Researcher: How does a binder cover exposed valines and isoleucines while accommodating the charged side chains beside them? That is the problem at this site on a MoaD/ThiS family protein from a Candidatus Bathyarchaeota archaeon.

The target is: MRIKVFIQRIGETRLIELEENSNIEKLLKILGISPSEVVPVKNGIIVTEKEVLRDGDEIRLLSVVSGG

The starting nanobody is: QVQLVESGGGLVQAGGSLRLSCAASGFTDRIGSTGWYRQAPGKEREFVAAIDLKRGPTYYADSVKGRFTISRDNAKNTVYLQMNSLKPEDTAVYYCAVLDRDDDDDDDDELYWGQGTQVTVSS

This is the structural model for those sequences.
Amino acid sequence: MRIKVFIQRIGETRLIELEENSNIEKLLKILGISPSEVVPVKNGIIVTEKEVLRDGDEIRLLSVVSGG
Amino acid sequence: QVQLVESGGGLVQAGGSLRLSCAASGFTDRIGSTGWYRQAPGKEREFVAAIDLKRGPTYYADSVKGRFTISRDNAKNTVYLQMNSLKPEDTAVYYCAVLDRDDDDDDDDELYWGQGTQVTVSS
């Protein structure tokens, strides 16, 4: 399946190919992004890294504002 | 302007309960989702729970499922985290995060954080 992912830190949207039943944890590993650096948002909702992805999902990886 | 006020933290013995509140003000007419994160000493901030404020689904980290419940008061723009059966490993500063979605501007998906409330669970 293919997932559009917006990465806020760099302001880019990427198209990522994933195996069926992949979750956000796998997506982050492919992107080289630590789970602690982002808040994953699926289709407008804050979700966990365990959230299973489906084809056509809109994913936004919003940066955690550290230390202010 | 968005303002988040967290409350309800404190010191509690293992097995006890606390209820955290996240009161939001200054938002546009739509808040899409609210979540709770926590940061323990020497660790990175981690997800605890989130709620879809439009449709109602809730999400939990595996470590808190069955013990924590996220809920909302629609009339007050307030989200709660009920924490039961607390363990020492739940000790952390808990942060409320609000996703402010403005339909008019796609680059304004802003994630707002509260100042944090300390939860300490003693054995």

Modeller: All structures and binding outcomes here are computed, not measured. Numbering runs sequentially along each chain, without an antibody scheme. The nanobody's CDR loops and framework start out covering the target's Val39, Val41, Ile45 and Ile46, with an acidic stretch of CDR3 beside target Arg60.

Researcher: Do Ser33Trp and Thr34Met in CDR1 improve the fit?

Modeller: No, predicted binding worsens. Ser33 lies against target Ile45 and Ile46, hydrogen-bonding to the latter's backbone, while Thr34 only grazes Ile46. The variant cannot be placed reliably. Tryptophan may be too bulky here, though the trial does not separate the swaps.

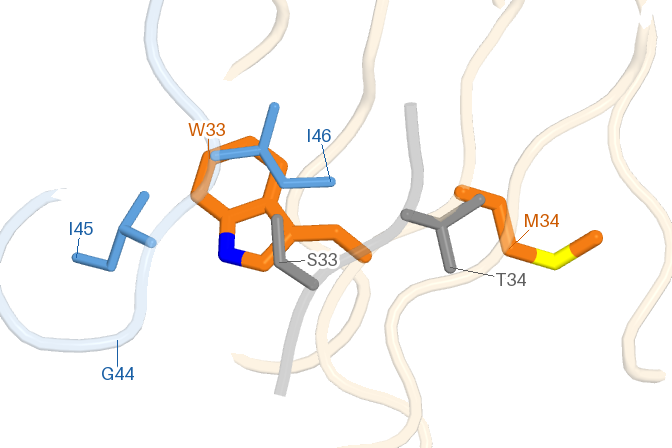
Ser33Trp and Thr34Met near target Gly44, Ile45 and Ile46, with old side chains gray, new ones orange and target residues blue. The close-ups each come from a single predicted structure, whose polar contacts are dashed; some don't hold up in repeat predictions, and the text doesn't count them.

Researcher: Estimate whether Asp107Tyr with Asp109Val improves, impairs or maintains binding.

Modeller: It likely improves binding, and this becomes the baseline. In CDR3, Asp107 has no lasting contact, whereas Tyr107 makes a backbone hydrogen bond with target Arg60. Val109 gives up a salt bridge to that arginine but still rests against it, and binder Trp113 loses target Val64. Thinning the run of aspartates may reduce repulsion within the loop or the cost of shedding water.

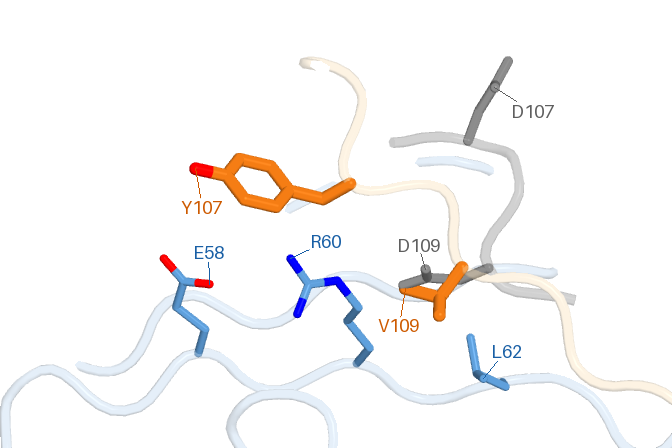
Asp109Val and Asp107Tyr with target Glu58, Arg60 and Leu62.

Researcher: Do Leu99Val and Asp106Gly weaken or strengthen the grip?

Modeller: They strengthen the predicted grip, and both are kept. In CDR3, Val99 retains leucine's contacts with target Val41 and Ile46 but drops Gly44. Gly106 brushes target Gly44 and Arg60, where aspartate had no stable partner, and binder Trp113 regains target Val64. A more compact hydrophobic side chain, a more flexible and less acidic loop, or both could help.

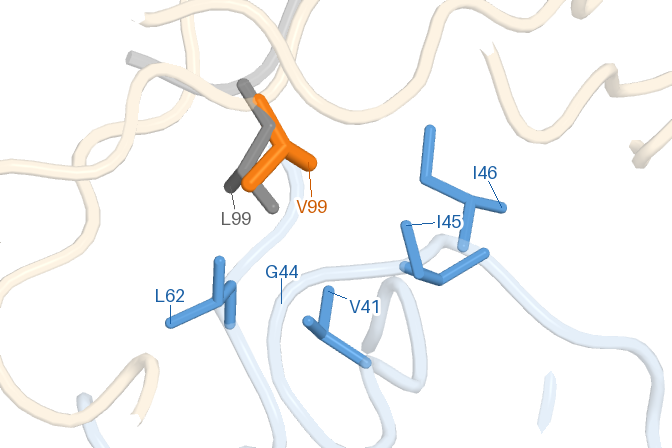
Leu99Val among target Val41, Gly44 and Ile46.

Researcher: Do Asp52Gly, Tyr59Met and Gly106Val improve complementarity?

Modeller: No, modelled binding worsens. In CDR2, Gly52 loses most of aspartate's contact with target Ile45, and Met59 meets target Val47 where tyrosine met Thr48. Val106 settles against target Arg60, but binder Arg45 loses target Val64. The lost packing may outweigh the gains.

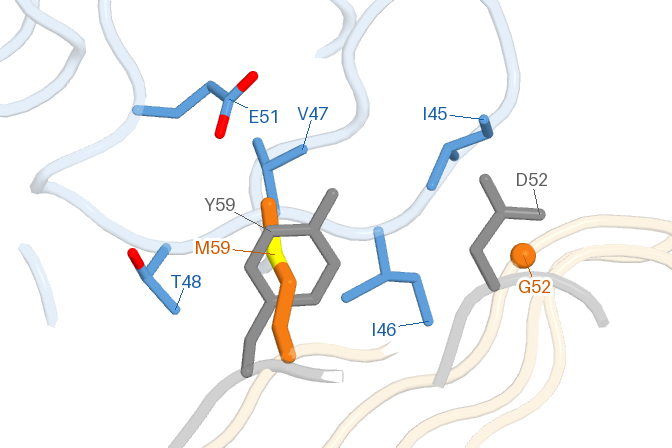
Tyr59Met and Asp52Gly beside target Ile45, Val47 and Thr48.

Researcher: What is your estimate for Asp52Phe with Val109Met?

Modeller: It likely impairs binding greatly. Phe52 meets target Ile45 just as aspartate does, while Met109 keeps target Arg60 and trades Leu62 for Gly44. These modest contact changes do not explain so large a drop.

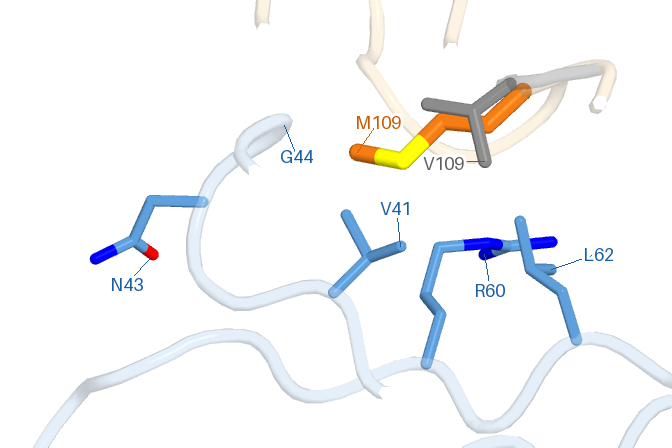
Val109Met with target Gly44, Arg60 and Leu62.

Researcher: Do Pro57Thr and Asp108Asn loosen or tighten the hold?

Modeller: Neither, the predicted hold is essentially unchanged, so the baseline stays. Neither position, in CDR2 and CDR3 respectively, engages the target consistently before or after. Binder Lys65 comes near target Lys50, pairing like charges without an evident net cost.

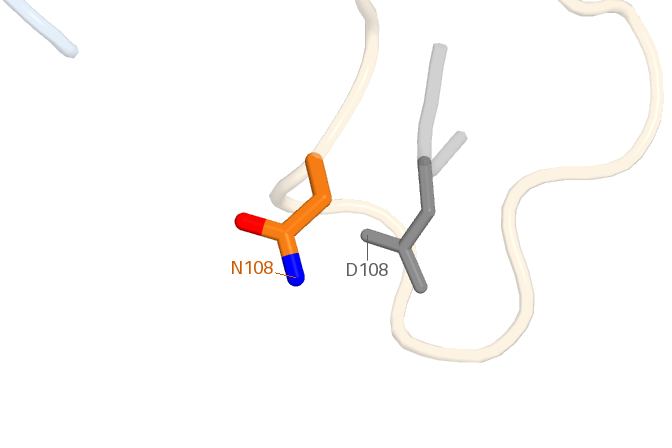
Asp108Asn, with the old binder laid onto the new pose and no target residue close enough to draw.

Researcher: Do Gly35Asp and Tyr107Asn make a better interface?

Modeller: No, predicted binding is far worse, with no dependable bound arrangement. Gly35 in CDR1 skims target Ile46, so aspartate may force a charge against a nonpolar surface. Asn107 also removes a ring that, in this baseline, rests on target Glu58, to which the tyrosine hydrogen-bonds too.

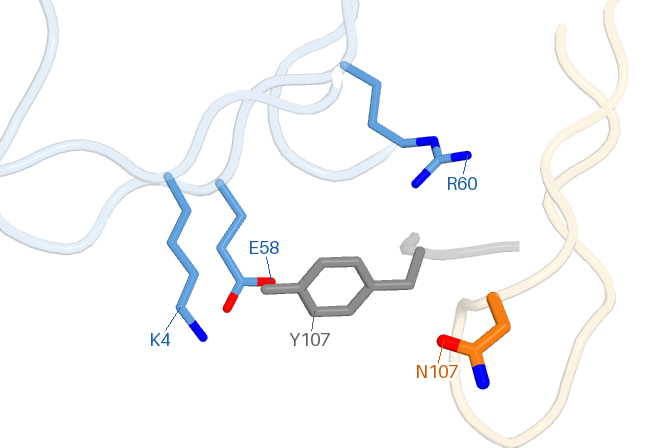
Tyr107Asn laid onto the earlier pose, near target Lys4, Glu58 and Arg60.

Researcher: How would you expect Ser33Phe with Gly106Trp to affect binding?

Modeller: It likely impairs it severely, and the docking becomes uncertain. Both swaps put large rings in place of small residues, Ser33 against target Ile45 and Ile46, and Gly106 near target Gly44 and Arg60. Either could cause crowding.

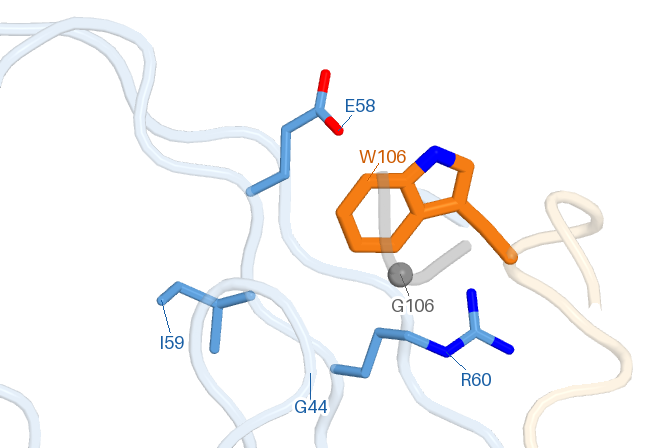
Gly106Trp laid onto the earlier pose, near target Gly44, Glu58 and Arg60.

Researcher: Is the grip weaker or stronger with Arg55Tyr and Val99Trp?

Modeller: Much weaker in the prediction, which settles on no trustworthy complex. Arg55 in CDR2 has only glancing contact with target Ile45, whereas Val99 sits on target Val41 and Ile46. I suspect the bulk of tryptophan, but it is not tested alone.

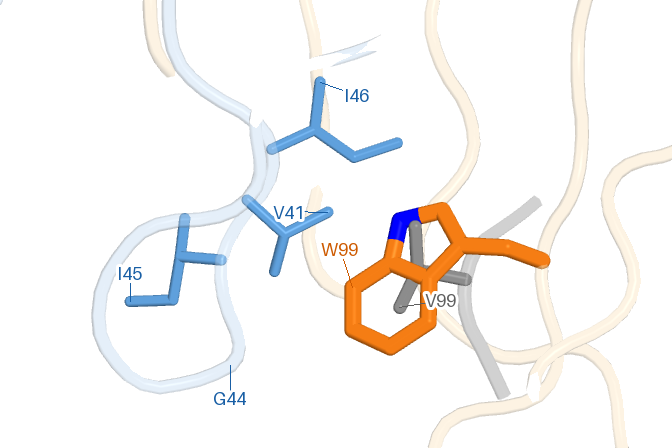
Val99Trp beside target Val41, Gly44 and Ile46.

Researcher: Do Thr34Met and Leu111Tyr improve the fit?

Modeller: No, computed binding falls sharply, and the new contacts are unclear. Leu111 in CDR3 covers target Val39 and Leu62, an aliphatic patch that may suit it better than a longer, polar-tipped ring. Met34, replacing a light contact with target Ile46, could also contribute.

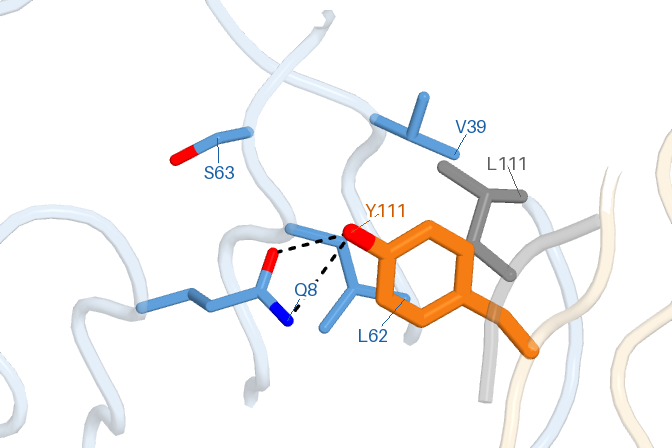
Leu111Tyr with target Val39 and Leu62.

Researcher: Estimate the effect of Gly35Thr, Tyr59Phe and Val99Arg.

Modeller: They likely impair binding greatly, leaving no reliable placement. Arg99 would bring charge to target Val41 and Ile46, and Thr35 adds bulk near that same isoleucine. Phe59 removes the hydroxyl from a ring lying on target Thr48. Burying charge is a plausible cause, but any of these could matter.

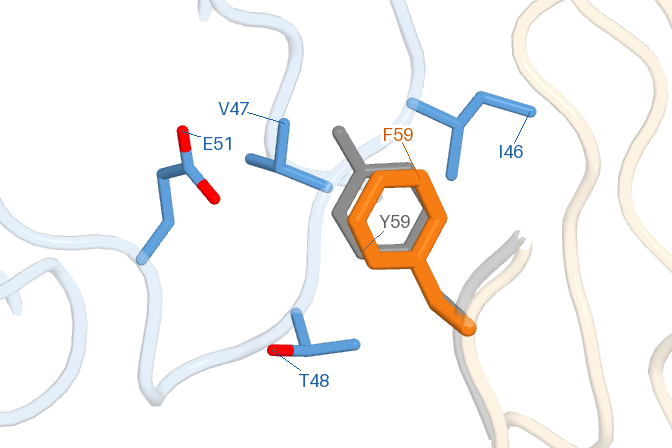
Tyr59Phe laid onto the earlier pose, near target Val47, Thr48 and Glu51.

Researcher: Do Ser33Arg and Tyr59Lys weaken or strengthen the hold?

Modeller: They weaken the modelled hold drastically, and no convincing complex emerges. Long cationic side chains replace the serine bonded to target Ile46 and the ring against target Thr48, probably suiting those close contacts poorly.

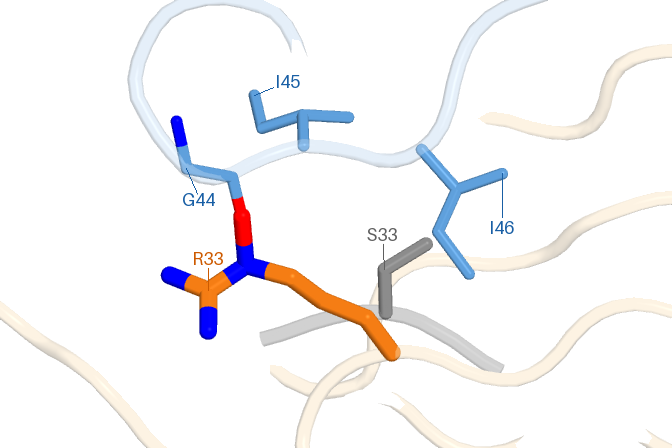
Ser33Arg beside target Gly44, Ile45 and Ile46.

Researcher: Do Ser33Asn and Asp52Asn improve complementarity?

Modeller: No, predicted binding is about the same, and the baseline stands. Asn33 still touches target Ile46 but hydrogen-bonds to the backbone of Gly44, while Asn52 keeps target Ile45 and takes over the bond to Ile46. Binder Pro57 gains target Ile45, and binder Tyr59 gains target Ile46 and a hydrogen bond to Glu51. Compact polar residues seem able to satisfy this backbone in different ways.

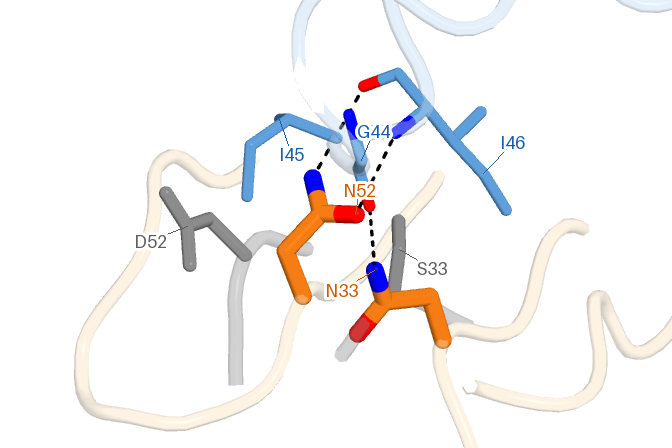
Ser33Asn and Asp52Asn with target Gly44, Ile45 and Ile46.

Researcher: What do you expect from Ala97Asp with Arg101Thr?

Modeller: Binding is likely much impaired, with the orientation left unresolved. In CDR3, Ala97 lightly touches target Ile46 and Arg101 lies against target Gly44. A carboxylate by the isoleucine may be costly to bury, and threonine may not reach the glycine.

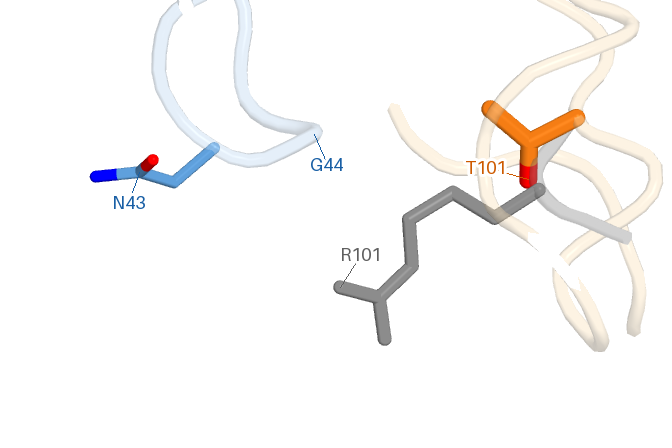
Arg101Thr near target Asn43 and Gly44.

Researcher: Do Pro57Thr, Ala97Val and Asp100Leu loosen or tighten the grip?

Modeller: They tighten the predicted grip, and all three enter the baseline. The contacts do not explain why. Position 97 still only grazes target Ile46, and positions 57 and 100 have no persistent partner before or after. Binder Ser33, Val109 and Trp113 even lose packing against target Ile46, Leu62 and Val64, respectively. Pro57Thr was part of a neutral trial earlier, so CDR3 shape or charge may be responsible.

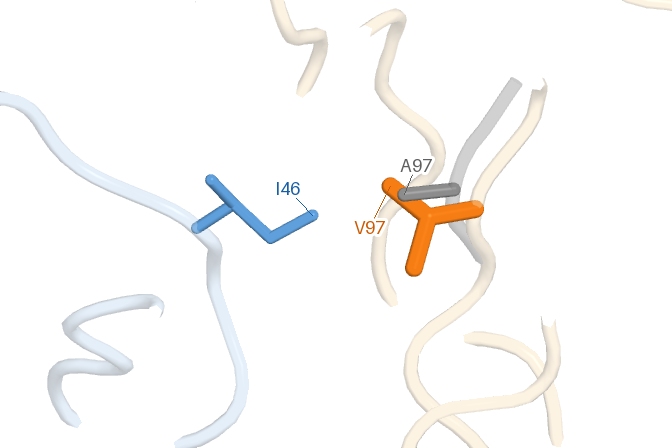
Ala97Val beside target Ile46.

Researcher: Do Val99Trp and Val109Tyr make a better interface?

Modeller: No, predicted binding is far worse. Trp99 adds target Gly44 and Leu62 to valine's contacts, and Tyr109 adds target Phe6 and a backbone hydrogen bond with Gln8. Binder Tyr107 now leans on target Arg60, but binder Asp108 loses the salt bridge it makes to that arginine in this baseline. The rings may distort the loop even as they touch more surface.

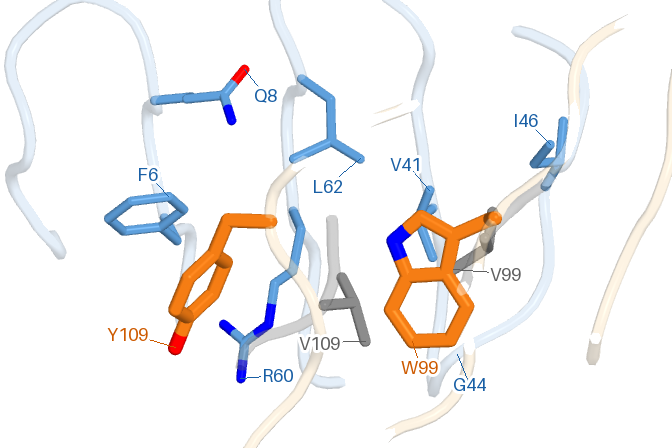
Val99Trp and Val109Tyr among target Phe6, Gln8, Val41, Ile46 and Arg60.

Researcher: Estimate how Ser33Trp with Tyr107Val affects binding.

Modeller: It likely impairs it heavily, and the variant has no credible docking. Tryptophan may disrupt serine's hydrogen bond to target Ile46. Valine could in principle keep Tyr107's backbone bond with target Arg60, but its branching might reshape the loop.

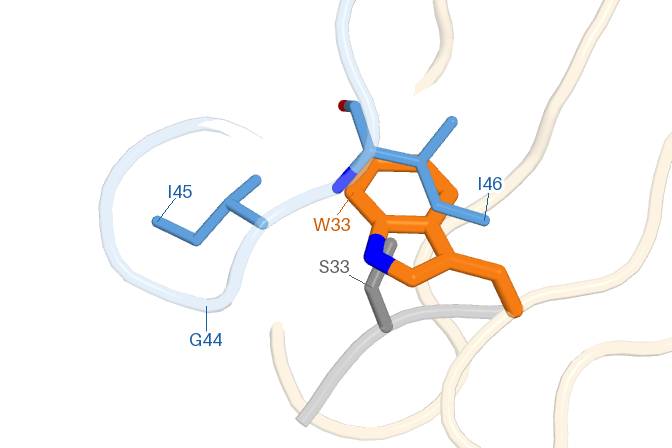
Ser33Trp near target Gly44, Ile45 and Ile46.

Researcher: Is the hold weaker or stronger with Gly35Asp and Val97Lys?

Modeller: Far weaker, as modelled, with no clear bound geometry. Both original residues lie just within reach of target Ile46. That nonpolar neighbourhood probably offers charged groups little compensation for lost water.

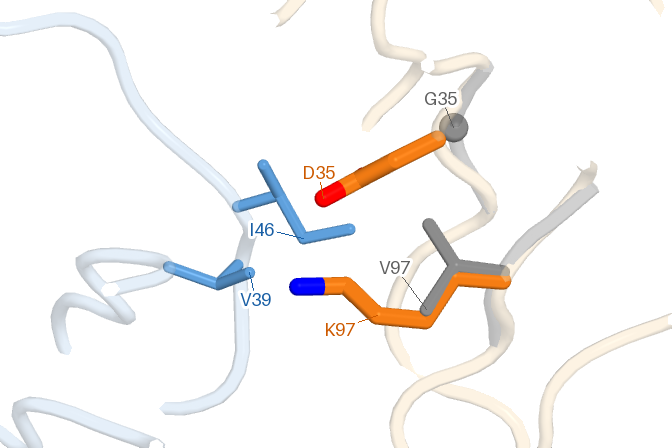
Val97Lys and Gly35Asp laid onto the earlier pose, near target Val39 and Ile46.

Researcher: Do Ser33Arg and Asp108Asn improve the fit?

Modeller: No, computed binding worsens greatly, and the new contacts cannot be trusted. Arginine may crowd the spot where serine bonds to target Ile46. Asp108Asn, though tolerated in an earlier pairing, now removes a salt bridge to target Arg60.

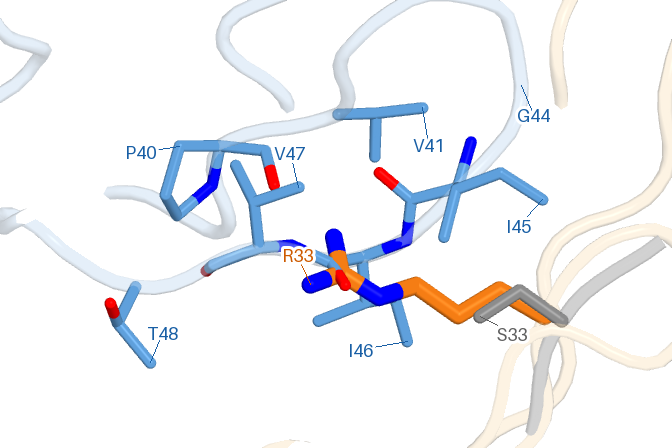
Ser33Arg laid onto the earlier pose, near target Gly44, Ile45 and Ile46.

Researcher: Which design is best overall?

Modeller: The one carrying Pro57Thr, Ala97Val, Leu99Val, Asp100Leu, Asp106Gly, Asp107Tyr and Asp109Val. It is predicted to bind far better than the start, with moderate confidence in its interface.

Its sequence is: QVQLVESGGGLVQAGGSLRLSCAASGFTDRIGSTGWYRQAPGKEREFVAAIDLKRGTTYYADSVKGRFTISRDNAKNTVYLQMNSLKPEDTAVYYCVVVLRDDDDGYDVELYWGQGTQVTVSS

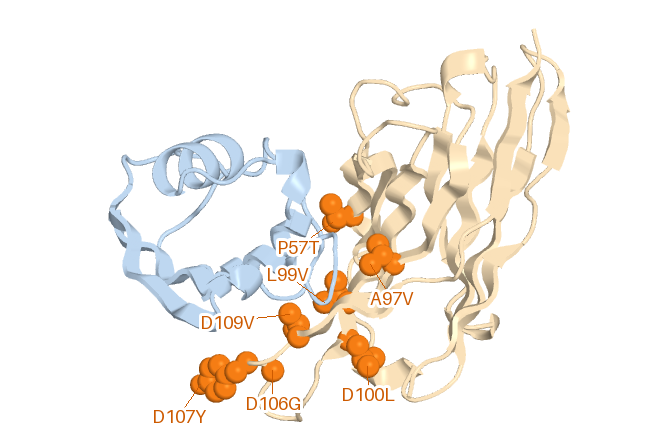
The whole final complex, with the target pale blue, the binder pale orange and side chains that differ from the start as orange spheres.

Researcher: What does this target want from a binder?

Modeller: The predictions favor fitted nonpolar cover: binder Val99 on target Val41 and Ile46, binder Leu111 on target Val39 and Leu62, and support from the binder's aromatic Tyr37, Phe47, Tyr59 and Trp113. They favor compact polar residues at binder positions 33 and 52, with a hydrogen bond to the backbone of target Ile46. They also favor a less acidic CDR3 that meets target Arg60 through Tyr107's backbone bond, Asp108's charge and Val109's packing.

They disfavor large side chains at binder positions 33 and 99, and charge at 35, 97 or 99, beside target Ile46. Because every trial combines swaps, each preference for a single position remains an inference.